# Reading an antibody interface on a carrier domain-containing protein

The surface this antibody covers is mostly helical. It carries a run of glutamates, an arginine and a small nonpolar patch, and the heavy chain's loops do most of the covering. It belongs to a carrier domain-containing protein from a Pyrinomonadaceae bacterium, and the sequence may be just one domain of that protein.

The target sequence: MGLDIVELFMAFEERFGIEIPDKDASELYTPRRVTDYVWNKVASEGMTREQVAAIVREVIIEERGITDFSDDSHFVDDMNMD

The starting antibody Fv: VH: QVQLVQSGAEVKKPGSSVKVSCKASGGSISVSTISWVRQAPGQGLEWMGWIMLLLDQDNYAQKFQGRVIITADESSNTAYMELNSLKSEDTAVYYCAKIRRTGIIGGKILHPGPMAIWGQGTMVTVSS VL: DIVLTQTPLSLPVSLGDQASISCRSSQSLLDSNGNNYLHWYLQKPGQSPKLLIYKASNRASGVPDRFSGSGSGTDFTLKISRVEAEDLGVYFCSQSLKPSGITFGAGTKLELK

Predicted structure:
């Protein structure tokens, strides 16, 4: 994973209070995949998938300053993260 | 890039109320944690409260509890701070600010984080 | 109810000096995950405050590396390795440990001798 991806995933871990091991993170290359992974970990805390998705998007916007992406945009290929 | 633009200066009489607006651009108010801070002339910074619409959560400083109402409107992408029963000591510049890097545990904001983006400030003068 | 005490309240300097500002908290700002919820802001004359350092030691975007933050628990320090004219203003520490009690220090005015 490049520096941009490492920093982004550290922001996800910090925001949601979870750990995302590197082996799991390597498979989480779109916002949709991140949302599903995070929601699986926090659903028991009463968070809806919609809330998780909205927060995942906000974290990406905060860390990268981009808003023109979809749930299926690839972090590396479509959003220029390395 | 998120920007916060506040409403213009106001002159108020004691006992009245003021409602300051804070319009966001480059991001959505509904997923943002918006905080309000004031600064009396020549004085330091004083936190008033924050709101986060997505999580239906807000908090107020104890000093302002019962006098301040913080709201946000998704359709206009604008946050508001209303301060009631104004006194001369409420004369201050009022800032809105976006908090980043909030920690969310159990579906609630546990640690608000720093105020990373600030509005330009709104001067409110309370004089008879 | 967390009180932040800044010292000094006024810091006269010459350009090129190193500057050091202390912030002491009445309670520990360290959480169970190892994060210190202490932040530093600069307010230049006539401007809104701007975030410099978050969580004790992390520089905000666009902040020069001559600014550094350190400390943990109750004792925190902001250092400027070589003061430039654009660094003059009032520095505030702030804490956000709990959702219901954000507070600020009284400020330190960095000014020319």
């Amino acid at each position: 994973m490049g520096l941009d991806i490492v920093e982004l995933f550290m922001a996800f871990e910090e925001r949601f209070g979870i750990e995302i091991p590197d082996k799991d993170a390597s498979e989480l290359y779109t916002p949709r995949r991140v949302t599903d992974y995070v929601w699986n970990k926090v659903a028991s805390e009463g968070m809806t998938r919609e809330q998780v998705a909205a927060i995942v998007r906000e974290v990406i916007i905060e860390e990268r300053g981009i808003t023109d992406f979809s749930d299926d945009s690839h972090f590396v290929d479509d959003m220029n993260m390395d | 890039q998120v920007q916060l633009v506040q409403s213009g200066a106001e002159v108020k009489k004691p006992g009245s109320s003021v409602k300051v607006s804070c319009k966001a651009s480059g991001g959505s108010i509904s997923v943002s944690t918006i905080s309000w801070v004031r600064q009396a002339p020549g004085q330091g910074l004083e936190w008033m409260g924050w709101i986060m619409l997505l999580l239906d959560q807000d908090n107020y400083a104890q000093k302002f509890q019962g006098r301040v109402i913080i709201t946000a409107d998704e359709s206009s992408n604008t946050a508001y701070m209303e301060l009631n029963s104004l006194k001369s000591e409420d004369t201050a510049v009022y800032y809105c600010a976006k908090i980043r890097r909030t920690g969310i545990i159990g579906g609630k904001i546990l640690h608000p984080g720093p105020m990373a983006i600030w509005g330009q400030g709104t001067m409110v003068t309370v004089s008879s | 109810d967390i009180v932040l005490t800044q010292t000094p309240l006024s810091l006269p300097v010459s350009l090129g000096d190193q500057a050091s500002i202390s912030c002491r908290s009445s309670q520990s700002l360290l959480d169970s995950n190892g994060n210190n919820y202490l932040h530093w802001y600069l307010q230049k004359p006539g401007q809104s405050p701007k975030l410099l350092i978050y969580k004790a030691s992390n520089r905000a975007s666009g902040v020069p590396d001559r600014f550094s933050g350190s400390g943990s628990g109750t004792d925190f320090t902001l250092k400027i390795s070589r003061v430039e004219a654009e660094d003059l203003g009032v520095y505030f520490c702030s804490q956000s440990l709990k959702p219901s009690g954000i507070t600020f220090g009284a400020g330190t005015k960095l000014e020319l001798k």

Every structure and binding outcome here comes from computation, not measurement. Binder residues carry H: or L: for the heavy or light chain, numbered sequentially along each, and target residues have no prefix. Each design makes one substitution in the template, meaning the best design so far.

## CDR-H3 beside Arg15

What's the binding outcome of H:T102G? A predicted improvement. H:Thr102 hydrogen-bonds to Arg15 through its backbone, and glycine keeps that bond without needing a side chain. The contacts don't explain the gain, though glycine may let the loop bend more comfortably. This design becomes the template.

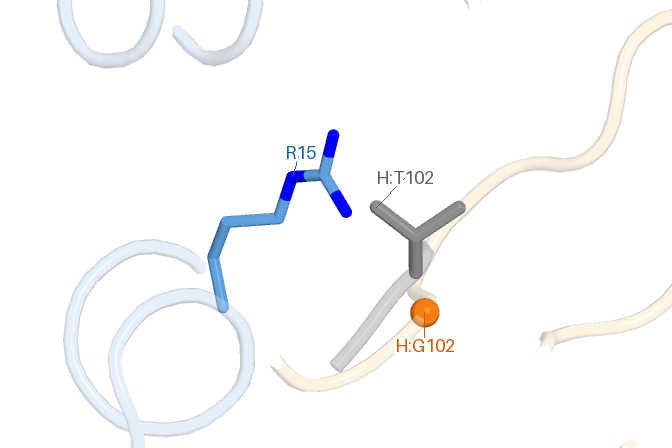
H:T102G beside Arg15, with the old side chain in gray, the new one in orange and target residues in blue. In every panel, a dashed line is a polar contact in that particular model; the description keeps to bonds found in a majority of the models.

## CDR-H1 near Glu58

What happens to binding in the H:S32G variant? It likely stays put. H:Ser32 only grazes Glu58, and glycine makes no lasting contact with the target. Elsewhere, H:Lys98 loses its salt bridge to Glu62, apparently at little cost. The template keeps its serine.

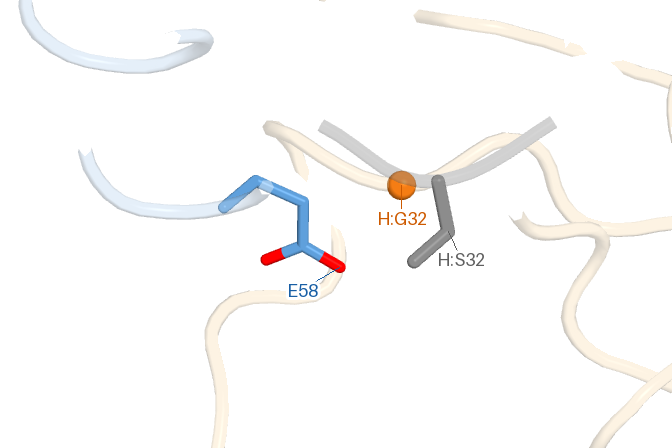
H:S32G, shown with Glu58.

## CDR-H2 against Gln51, Ala54 and Ile55

Is H:L54F affinity-enhancing, affinity-reducing or neutral? Strongly affinity-reducing, by prediction. H:Leu54 rests against Gln51, Ala54 and Ile55, and its backbone hydrogen-bonds to Gln51. With phenylalanine, the complex has no reliable modelled arrangement, so there are no new contacts to inspect. A rigid ring may be too bulky to lie this close to the helix. Leucine stays.

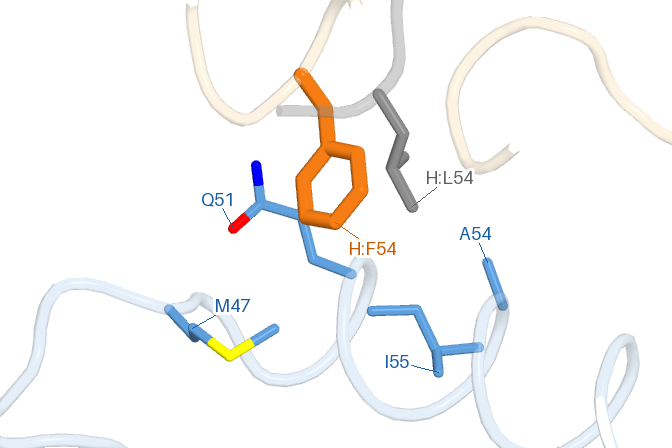
H:L54F among Met47, Gln51, Ala54 and Ile55.

Does the H:L54Y variant lose affinity for the target? Yes, a large loss is predicted. Tyrosine adds a hydroxyl that could in principle hydrogen-bond to Gln51, but leucine's snug contact again gives way to an uncertain placement. The ring it shares with phenylalanine is the likely trouble, and the template is unchanged.

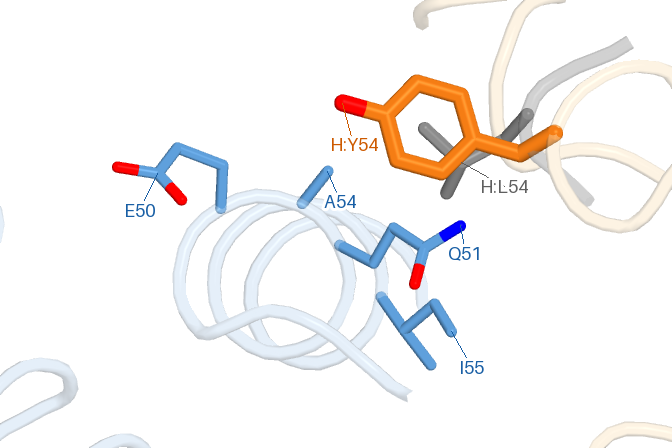
H:L54Y with Glu50, Gln51, Ala54 and Ile55.

## CDR-H3 between Arg15 and Met47

Is binding to the target diminished in the H:I104R variant? Yes, the prediction has it greatly diminished. H:Ile104 forms a backbone-to-backbone hydrogen bond with Arg15 and nestles against Arg15, Met47 and Ile55. The arginine variant cannot be placed with any certainty. Putting a positive charge on a greasy patch, right beside the target's own arginine, is a plausible cause. The substitution is dropped.

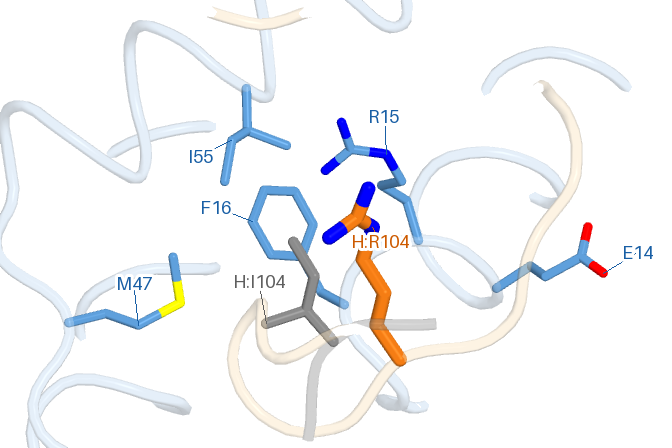
H:I104R surrounded by Glu14, Arg15, Phe16, Met47 and Ile55.

What's the binding outcome of H:I104V? A predicted reduction. Valine keeps the backbone bond to Arg15 and still touches Met47, but it no longer presses against Arg15 or Ile55. A new hydrogen bond from H:Ser32 to Glu58 and contact between H:Lys98 and Glu62 don't make up the difference. Valine is just one carbon shorter, which suggests that reach matters here as well as nonpolar character. Isoleucine stays.

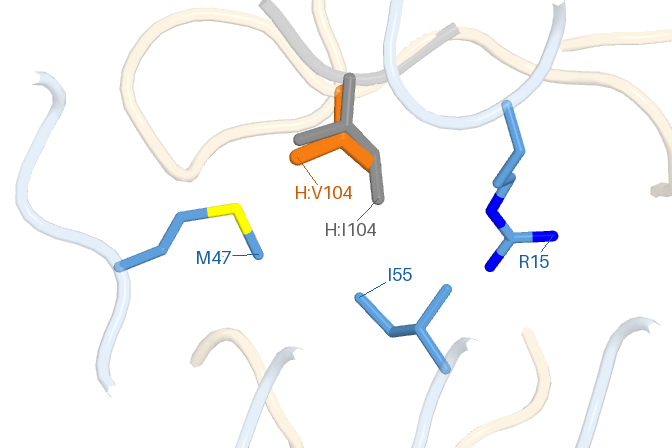
H:I104V facing Arg15, Met47 and Ile55.

What happens to binding in the H:G102V variant? It likely goes down. Valine preserves glycine's backbone hydrogen bond to Arg15 and adds side-chain contact with that residue, so lost contacts are not the explanation. Valine and the original threonine both branch close to the backbone, and both may restrict a loop that sits better with glycine. Glycine remains in the template.

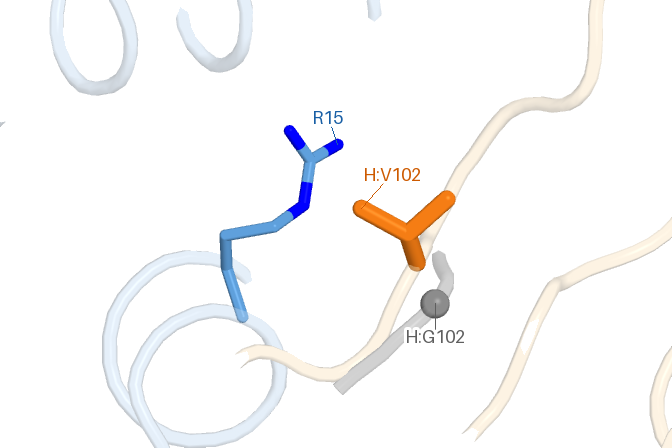
H:G102V next to Arg15.

## CDR-H2 around Gln51

Would you class H:L54R as affinity-enhancing, affinity-reducing or neutral? It is predicted to be sharply affinity-reducing. Glu50 lies nearby as a conceivable salt-bridge partner, yet no trustworthy complex emerges to replace leucine's fit against Gln51, Ala54 and Ile55. Arginine is large, like the aromatics, so size may be the common problem. It is not carried forward.

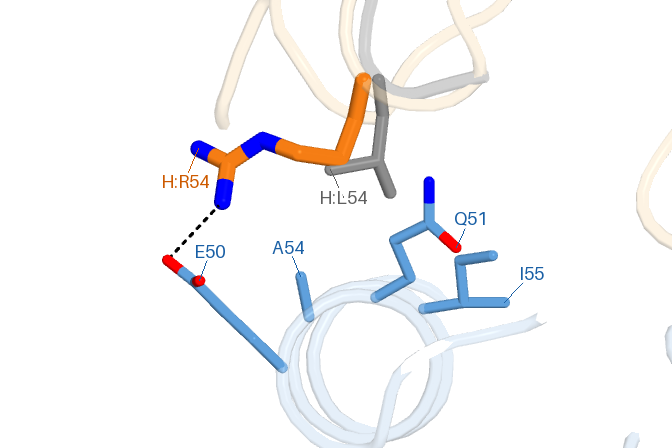
H:L54R with Glu50, Gln51, Ala54 and Ile55.

Does the H:L55R variant lose affinity? Yes, it is expected to lose a great deal. H:Leu55 only brushes Met47 and Gln51, but with arginine in its place the binding arrangement is left unresolved. Such light contacts don't account for so large an effect, and the template keeps leucine.

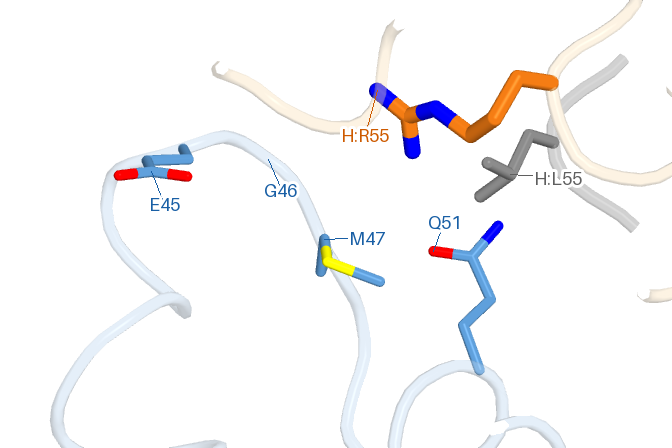
H:L55R near Glu45, Gly46, Met47 and Gln51.

Is binding diminished in the H:L55N variant? Yes, severely so in the model. Asparagine is uncharged and close to leucine in size, yet it too leaves the antibody without a dependable position on the target. Since both replacements are polar, leucine's nonpolar character may be what counts, whether beside Met47 or in supporting the loop. Leucine is retained.

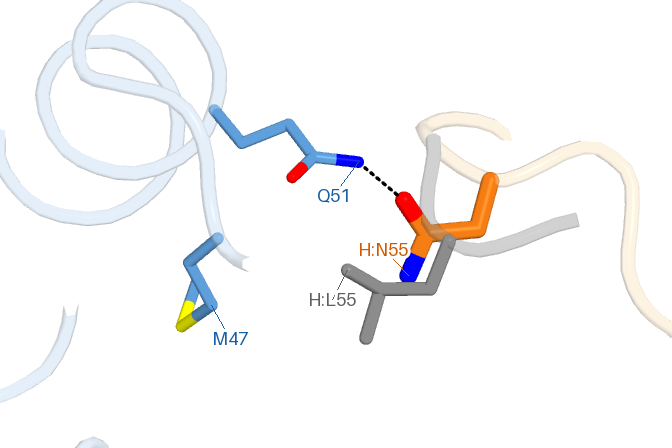
H:L55N beside Met47 and Gln51.

What's the binding outcome of H:L54N? No meaningful shift is predicted. Asparagine keeps the backbone bond to Gln51 and the contact with Gln51 and Ile55, giving up only Ala54. Meanwhile H:Val31 and H:Met52 settle against Ile55, and H:Lys98 against Glu62. Set beside phenylalanine, tyrosine and arginine, this suggests that H:54 is more sensitive to size than to polarity. With nothing gained overall, the template stands.

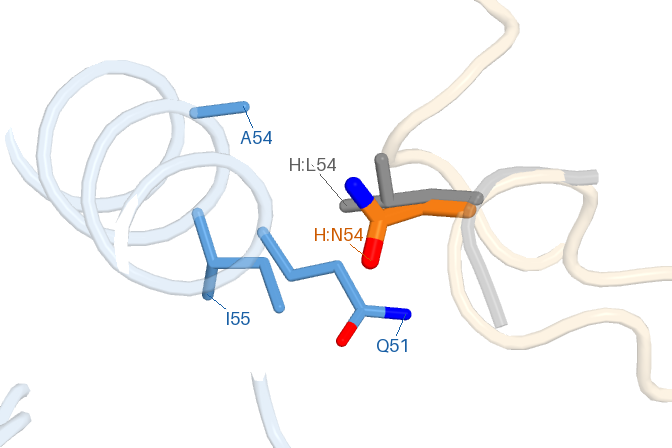
H:L54N against Gln51, Ala54 and Ile55.

## The binder's loops along Glu58 and Glu62

What happens to binding in the H:V31R variant? It likely falls steeply. H:Val31 leans on Glu58, so arginine might seem a natural partner, but the variant yields no convincing complex. Perhaps there is too little room for a long side chain, and Glu58 is already paired with H:Lys98. Valine stays.

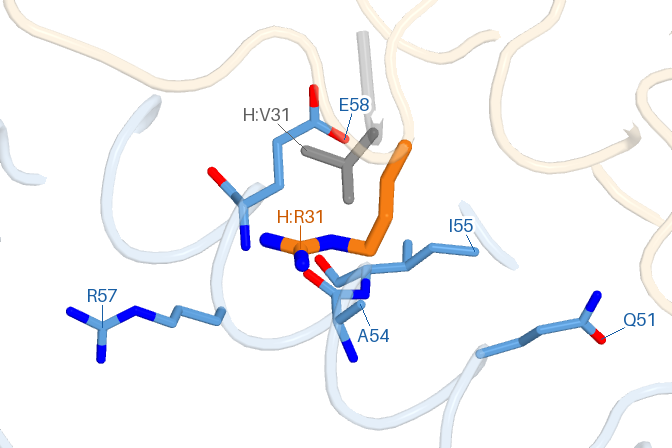
H:V31R laid onto the template's pose, with Gln51, Ala54, Ile55, Arg57 and Glu58.

Is H:R101I affinity-enhancing, affinity-reducing or neutral? Strongly affinity-enhancing, according to the prediction. H:Arg101 forms salt bridges with Glu14 and Glu63. Isoleucine gives these up and instead lies against Ile55, Glu58 and Glu62, while its backbone hydrogen-bonds to Arg15 and Glu62.

The neighbors shift too. H:Leu55 now rests on Gln51, H:Lys98 loses its salt bridge to Glu62, H:Gly102 loses its bond to Arg15, and H:Arg100 comes close to the like-charged Arg15. Glutamate has a nonpolar stem beneath its charged tip, and covering those stems along with Ile55, with the backbone anchored, is probably worth more than the old charge pairs. This design becomes the template.

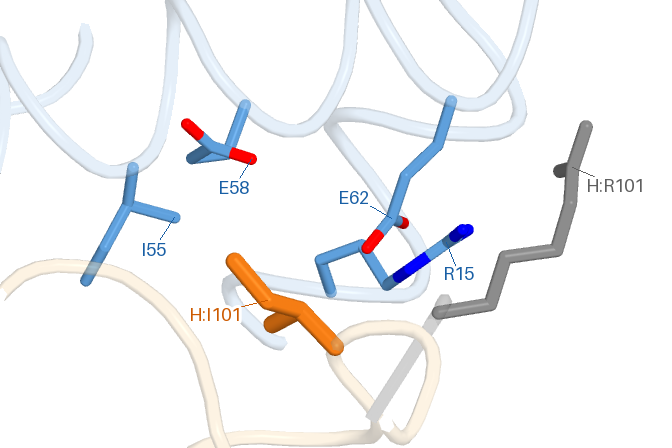
H:R101I with Arg15, Ile55, Glu58 and Glu62, the old binder laid onto the new pose.

## CDR-L1

Does the L:L29V variant lose affinity for the target? No, predicted affinity is preserved. Neither leucine nor valine makes a persistent contact with the target, so this conservative change has little to act on. The template keeps L:Leu29.

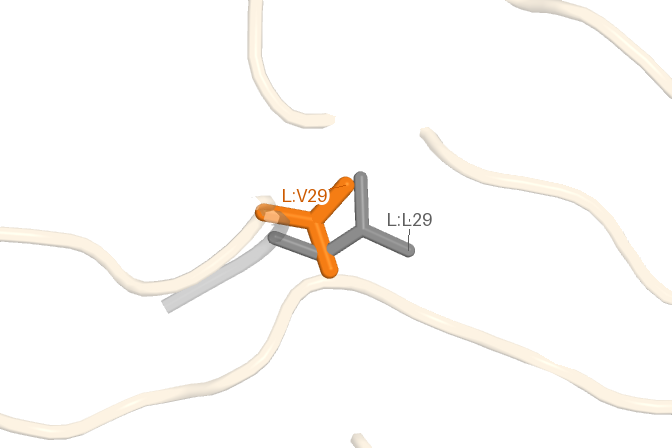
L:L29V, with no target residue close enough to be drawn.

## CDR-H3 at Glu14 and Arg15

Is binding diminished in the H:G103Q variant? No, it is predicted to be enhanced. H:Gly103 merely skims Glu14 and Arg15, whereas glutamine's side chain hydrogen-bonds to the backbone of Glu14. Backbone carbonyls near the end of a helix are often available to an outside donor, and the glutamine amide seems well placed to be one. The substitution joins the template.

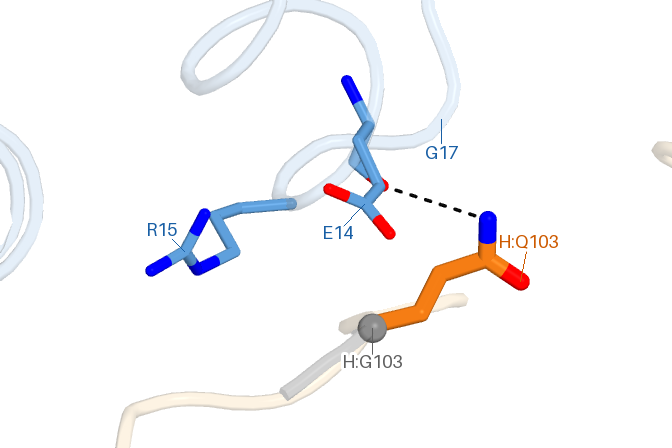
H:G103Q with Glu14, Arg15 and Gly17.

What's the binding outcome of H:G102Y? A reduction, by prediction. In this template H:Gly102 has only glancing contact with Arg15, while tyrosine lies against it and restores the backbone hydrogen bond. But H:Ile101 loses its own bond to Arg15, and H:Arg100 loses its salt bridge to Glu63, even as it escapes the like charge of Arg15. As with threonine and valine, a side chain here seems to compromise how the loop sits. Glycine stays.

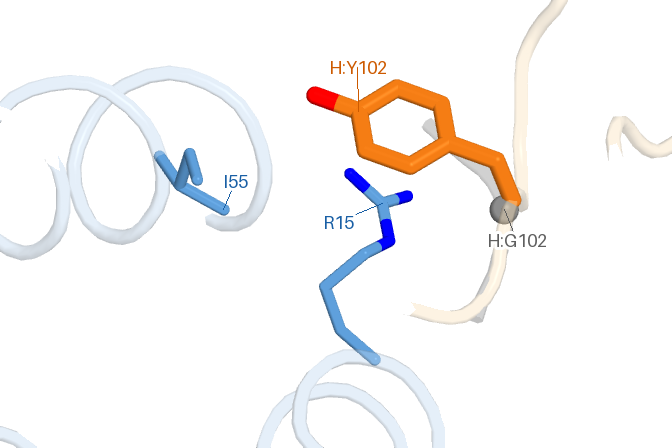
H:G102Y near Arg15 and Ile55.

## The assembled interface

The best design carries H:R101I, H:T102G and H:G103Q, all adjacent in CDR-H3. Its predicted binding is far better than that of the starting antibody, and its interface is modelled with confidence.

Its sequence: VH: QVQLVQSGAEVKKPGSSVKVSCKASGGSISVSTISWVRQAPGQGLEWMGWIMLLLDQDNYAQKFQGRVIITADESSNTAYMELNSLKSEDTAVYYCAKIRIGQIIGGKILHPGPMAIWGQGTMVTVSS VL: DIVLTQTPLSLPVSLGDQASISCRSSQSLLDSNGNNYLHWYLQKPGQSPKLLIYKASNRASGVPDRFSGSGSGTDFTLKISRVEAEDLGVYFCSQSLKPSGITFGAGTKLELK

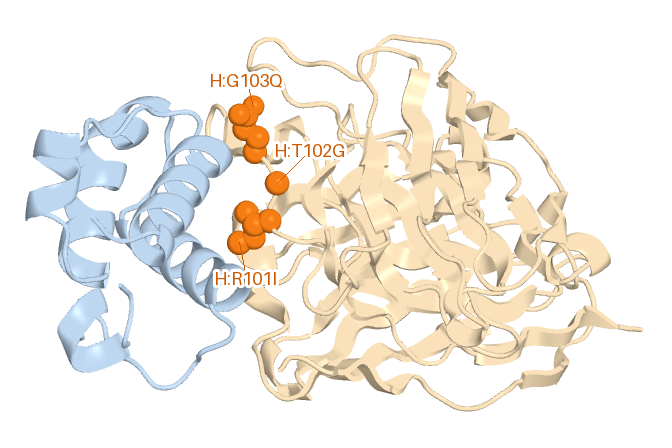
The whole final complex, with the target in pale blue, the binder in pale orange and the side chains that differ from the start as orange spheres.

## What this target wants from a binder

The predictions favor an interface built around CDR-H3, with nonpolar side chains meeting Ile55 and backbone hydrogen bonds holding Arg15. Isoleucine suits H:101, where it also covers Glu58 and Glu62, and H:104, where it also reaches Met47. Between them, the preference is for glycine at H:102 and for glutamine at H:103 to bond with the backbone of Glu14.

Along the neighboring helix surface, the models favor compact residues: valine at H:31, leucine or asparagine at H:54, and leucine at H:55. Salt bridges from H:Lys98 to Glu58, H:Arg100 to Glu63 and L:Lys55 to Glu14 complete the modelled interface, along with a backbone bond from H:Gly106 to Glu45, though none of those binder positions is varied here.

The predictions argue against rings at H:54, polar replacements at H:55, a shorter side chain at H:104, and threonine, valine or tyrosine at H:102. Above all, they discourage adding arginine just because the target is rich in glutamate. It fares badly at H:31, H:54, H:55 and H:104, and the largest predicted gain comes from replacing it with isoleucine at H:101.